A tryptophan in a loop marks this binding site, which also takes in hydrophobic strand residues and a cluster of arginines. The target is a membrane-binding protein from Woeseia oceani, and the binder is a helical minibinder of 91 residues.

Target sequence: MACLLLLLTPERYSVFAISPAAEVVDISQLTINNRTGKREYGNRPFSGEARSYFANGGLARAEQYADGRRHGYLRMWHENGQPAFESSYREGRREGPTTSWWSNGNIRTRTEYLDDKPNGVAWSWYRGGQKFKRYNYDAGEPVGLQQGWRTNGKLFSNFEYRNGRTYGLRNANLCIELDDEAFVLN

Starting binder: SAIERLREALRSNDEERIRAAVAEIIAELLRQPNPAAAIRLANKARDLLADAWGDGDGDDDDDDDGGESTNNLKMMVILFLEDYVERAARR

Modelled complex:
Amino acid sequence: MACLLLLLTPERYSVFAISPAAEVVDISQLTINNRTGKREYGNRPFSGEARSYFANGGLARAEQYADGRRHGYLRMWHENGQPAFESSYREGRREGPTTSWWSNGNIRTRTEYLDDKPNGVAWSWYRGGQKFKRYNYDAGEPVGLQQGWRTNGKLFSNFEYRNGRTYGLRNANLCIELDDEAFVLN
Amino acid sequence: SAIERLREALRSNDEERIRAAVAEIIAELLRQPNPAAAIRLANKARDLLADAWGDGDGDDDDDDDGGESTNNLKMMVILFLEDYVERAARR
């Protein structure tokens, strides 16, 4: 009785439609359409999950697509199977928290994103769990207080952006090129 | 070439050399007026970083100035280059 009822309901039809939408492929099977920027599989915009693997067969990367654009999670793992990285996308643009972890499971970074840019607080930690940096961003631009600590908890950097200028202590090891939007995402 | 310098930097696994080589790649991307050529360069750099990503990952070596530090740099640059390719292809 339950099987027959499931065949006749919209929820059962949705389950059948979800199976094609839950397609899993290897990332190497996707191509990019140079005119649209969309990821394709079988000459169609891909919807589903794309994966890659370490040489040992463990899952290395998984990312979700809708209509050829990243939509949902992007995840990466360390070779030991621990989480390494997680971000979220909506229609090809990064939004919400982006988090990375050390191979021992401790958090490494956490940065809020809006429209592909850091927006809000960005944290980083040493492998042992001690705070390392606390930065603030507004639409990709450093703003307000920027702080850095050594592993012993001693400040080595403590400065503030105001009106496009910096005030306070700035360590020689603080890499200024990391403020370049064309370089590395925090 | 910038790609050859990136390859050499990745073999060394030296964070500062990798950062310098990546900065050179990004500068070349920004100067490239042809989107198809920029996409090819970005994809080639991305592939080199991806092939090198994971070396020393999961290793018992806990030095955060060593292998794990460079793997996180590689990961962040891979994602930047992939985002760049997607945006460049939209134009």

All structures and binding effects here are computed, and only experiments could confirm them. Each mutant carries swaps in the binder and is compared with the baseline, the best design so far.

What happens with R19I/S69R? R19 in helix 2 rests against target F183, while S69 in helix 4 grazes target W102 and R108. The modelled interaction hardly changes, so the start remains the baseline. The binder shifts, I19 finds no lasting partner, and R69 lies against target R108, where like charges may offset the added packing.

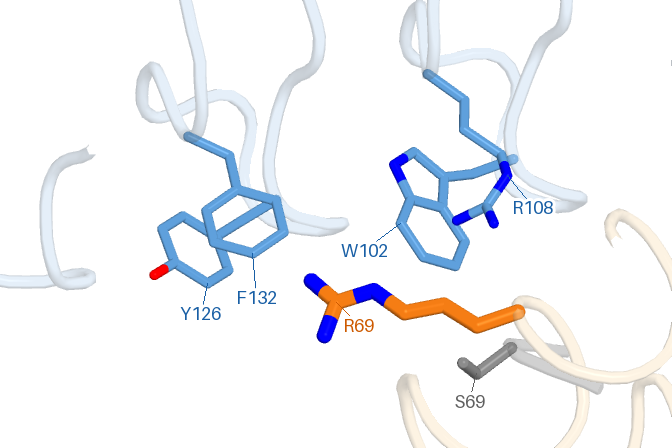
S69R near target W102 and R108, with the old side chain gray, the new one orange and target residues blue. Only one of the repeated predictions is pictured each time, with dashes for its possible hydrogen bonds; some don't hold up in repeat predictions, and the text doesn't count them.

How does I26M fare? I26, also in helix 2, leans on target F183. The modelled interaction gets weaker, and the swap is dropped. No reliable pose emerges, so contacts cannot explain the loss.

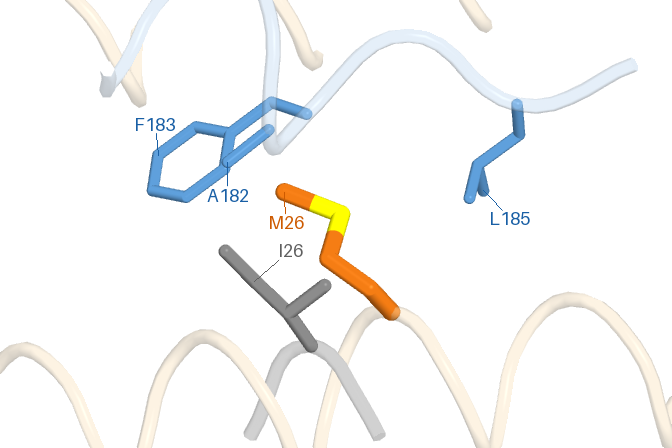
I26M beside target A182, F183 and L185.

What does N72Y do? N72 in helix 4 sits against target R108. This mutant strengthens the modelled interaction and becomes the baseline. Y72 keeps that contact, reaches target S100 and hydrogen-bonds to target T109. The ring probably covers these strand residues better, though a shift in pose also brings binder helix 3 against target I32 and N34.

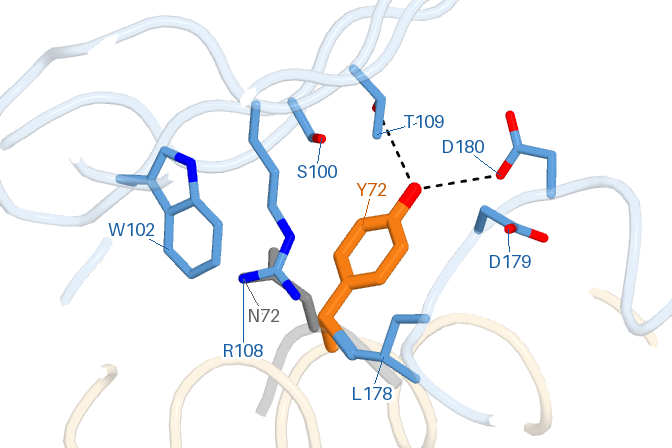
N72Y among target S100, W102, R108 and T109.

Does A23R make a difference? A23 in helix 2 has no regular partner on the target. The modelled interaction stays about level, and alanine is retained. R23 reaches target L178, but a flexible side chain touching there apparently adds little.

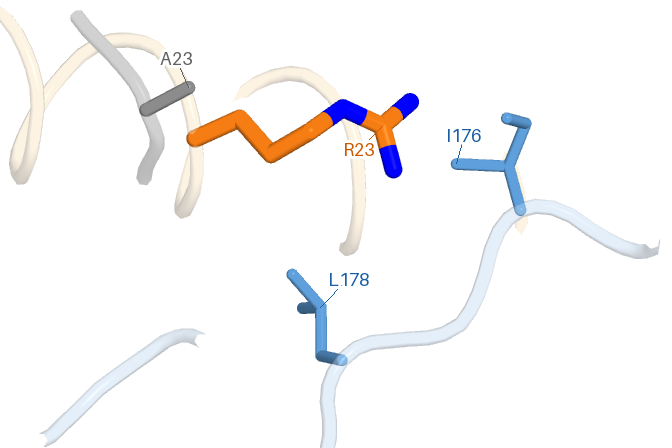
A23R with target I176 and L178.

What comes of trading acid lengths in D65E/E68D? Early in helix 4, D65 touches target W102. E68 lies against target W102 and S103, hydrogen-bonds to the latter and forms a salt bridge with target R127. The modelled interaction gets stronger, and both swaps join the baseline. The shorter D68 preserves those contacts, while the longer E65 touches target R127 as well as W102. The pair may fit these loops more closely, but neither swap can be credited alone.

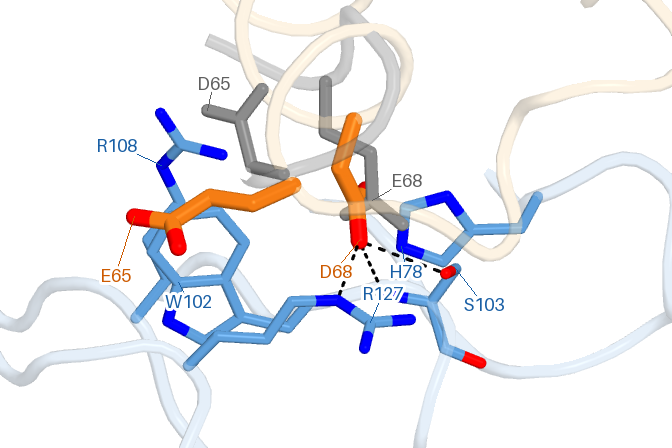
D65E/E68D near target W102, S103, R108 and R127.

What if G58F puts a ring in the binder's loop? G58 only brushes target E79. Little changes in modelled strength, and the baseline stands. F58 settles on target M76, and in the shifted pose binder D60 picks up contacts with target W102 and S103 that binder D68 loses. Gains and losses plausibly cancel.

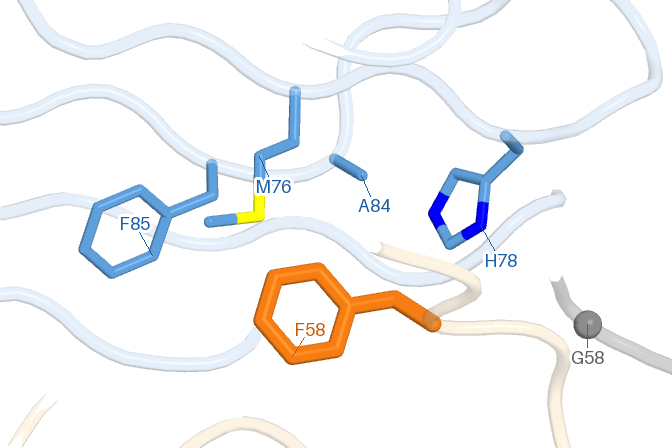
G58F near target M76, H78 and F85, with the old binder laid onto the new pose.

How does the loop respond to D62G? D62 hydrogen-bonds through its backbone to target S103. The modelled interaction is essentially unchanged, so aspartate stays. Glycine makes the same backbone bond, suggesting that this contact does not require the acid.

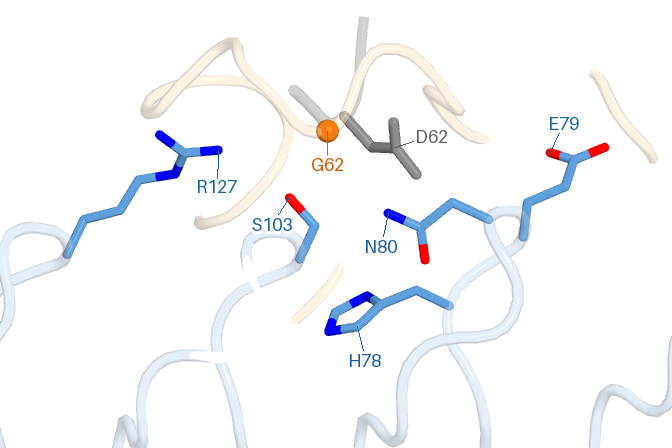
D62G near target E79, S103 and R127.

What follows when R46Q removes a positive charge? R46 in helix 3 lies near the similarly charged target R61. The result is a weaker modelled interaction, and arginine is kept. Q46 has no stable contact, the binder moves, and binder D83 loses its salt bridge to target R70. The rearrangement may cost more than any relief from repulsion.

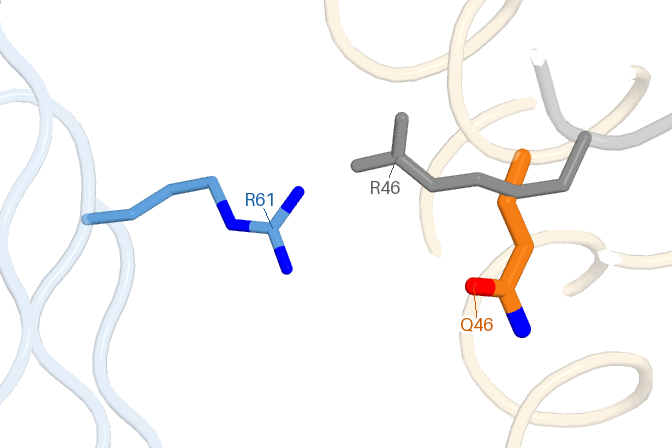
R46Q beside target R61.

What about turning an acid into an amide with E82Q? E82 in helix 4 forms salt bridges with target R61 and R70, close to the acidic target E63. The modelled interaction gets much weaker, leaving the baseline in place. Q82 still hydrogen-bonds to target R70, but the salt bridges vanish and the pose shifts. Negative charge seems important here despite the neighbouring acid.

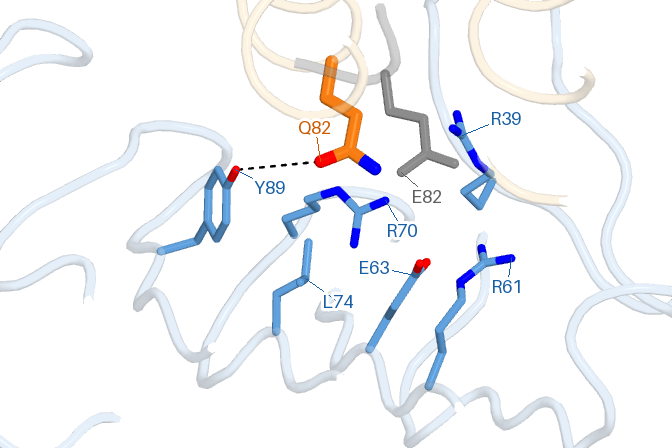
E82Q among target R61, E63 and R70.

What is the effect of F80P? F80 in helix 4 makes only glancing contact with target F183. Modelled strength falls sharply, and the swap is discarded. The mutant cannot be placed with confidence. Proline lacks a backbone hydrogen-bond donor, so it likely distorts the helix that carries most of the interface.

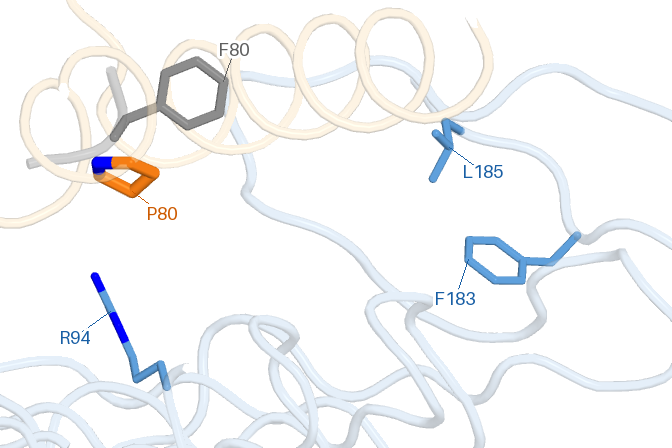
F80P with target R94, F183 and L185.

How does D83F play out? D83 in helix 4 forms salt bridges with target R70 and R94, and both touches and hydrogen-bonds to target Y89. A far weaker modelled interaction rules this mutant out. With no trustworthy pose the cause is uncertain, but a bulky ring unable to hydrogen-bond probably suits this polar spot poorly.

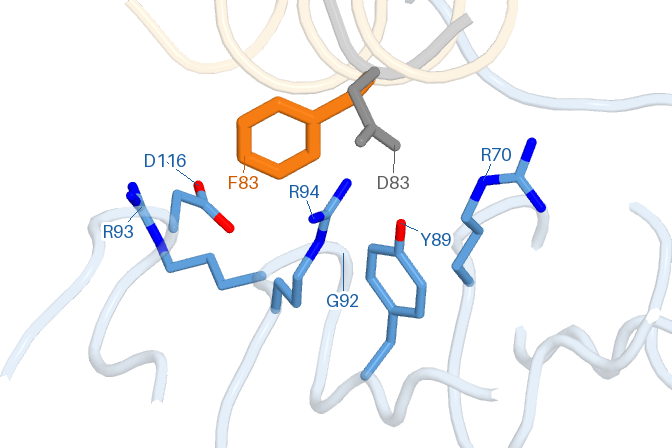
D83F among target R70, Y89 and R94.

Where does F80I lead? It replaces the ring that skims target F183 with a branched side chain. The modelled interaction holds roughly steady, and F80 remains in the baseline. The pose shifts and I80 has no persistent contact, so the ring itself appears dispensable.

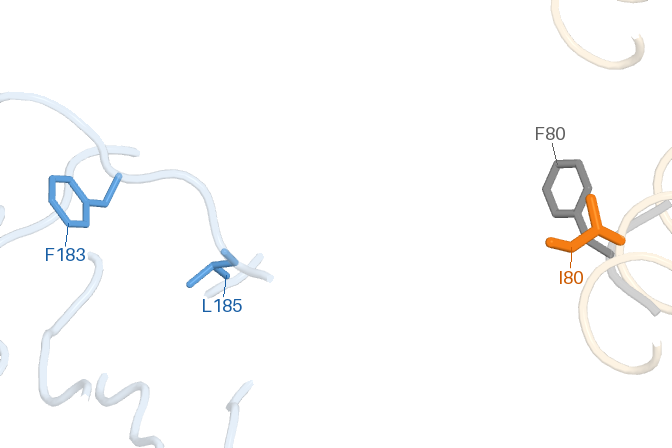
F80I near target F183 and L185.

What does reversing a charge with R87E bring? R87, late in helix 4, is just within reach of target D116. The modelled interaction weakens, and the swap is set aside. E87 gains a salt bridge to target R93 but sits near the acidic target D116, while binder D83 loses its packing against target Y89. Those costs may outweigh the new bridge.

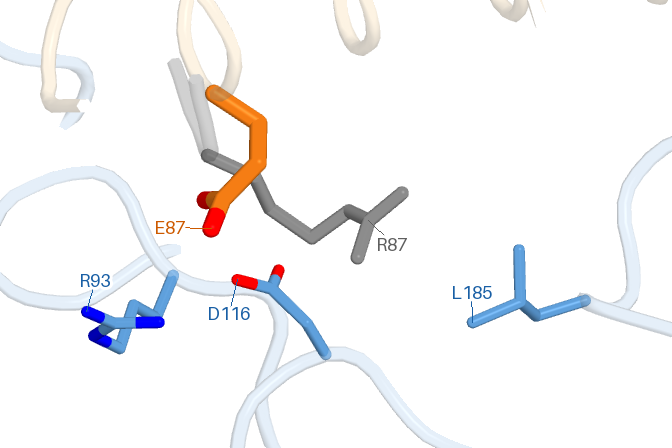
R87E with target R93 and D116.

Does D62A matter? The loop residue D62 again starts with its backbone bond to target S103. The modelled interaction comes out weaker, so aspartate is retained. A62 loses that bond, and binder E65 and D68 lose packing against target R127 and S103, respectively. Since glycine is tolerated, the loop may need a backbone shape that aspartate and glycine adopt more readily than alanine.

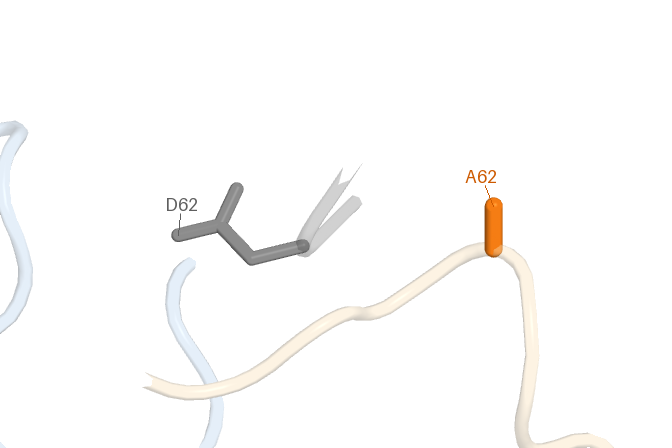
D62A, with the old binder laid onto the new pose and no target residue close enough to draw.

What happens with D83Q? The swap replaces the acid that pairs with target R70 and R94 and hydrogen-bonds to target Y89. The modelled interaction grows stronger, making this mutant the baseline. Q83 gives up the salt bridges but keeps the bond and packing with target Y89. Binder L79, V85 and E86 gain contacts with target L74, I32 and R39, respectively. Taken with the phenylalanine result, this suggests that a polar fit matters more here than charge, and that glutamine lets the helix seat better.

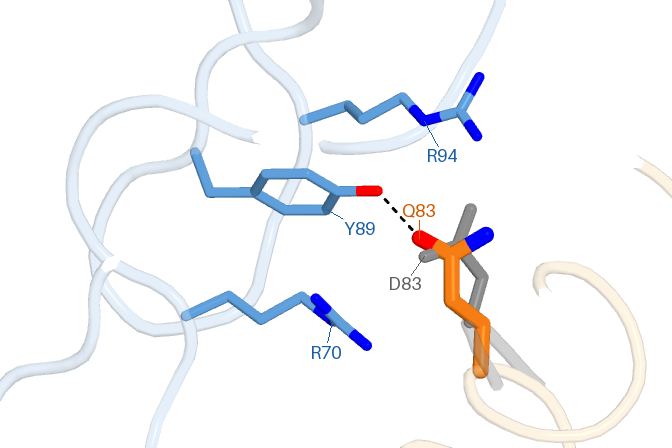
D83Q among target R70, Y89 and R94.

The best design overall is D65E/E68D/N72Y/D83Q. Its modelled interaction is much stronger than that of the start, and its interface is predicted with confidence.

Final binder: SAIERLREALRSNDEERIRAAVAEIIAELLRQPNPAAAIRLANKARDLLADAWGDGDGDDDDDDEGGDSTNYLKMMVILFLEQYVERAARR

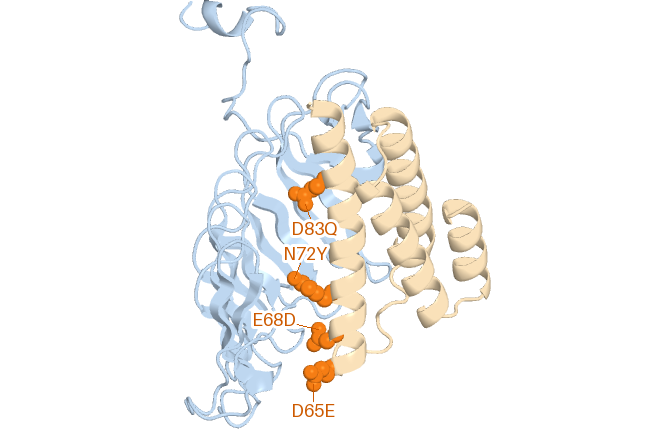
The final complex, with the target pale blue, the binder pale orange and the side chains of D65E/E68D/N72Y/D83Q as orange spheres.

The predictions favor a binder whose helix 4 matches each region of the site. At the target loops bearing W102, S103 and R127, they favor the acidic pair E65 and D68, supported by a binder loop with aspartate or glycine at position 62. Against target S100 and R108, they prefer tyrosine to asparagine at binder position 72. The hydrophobic binder residues M75, M76 and L79 cover the patch formed by target L74, M76, A84 and F85, although no swap tests them. Further along, binder position 82 calls for an acid facing target R61 and R70, and position 83 for a polar partner to target Y89, preferably glutamine.

In the binder, the predictions disfavor proline at 80, a neutral amide at 82 and phenylalanine at 83 most strongly, followed by methionine at 26, glutamine at 46, alanine at 62 and glutamate at 87. Even on this arginine-rich surface, an added salt bridge or a removed like charge does not ensure stronger predicted binding, so each swap should be judged by its effect on the whole interface.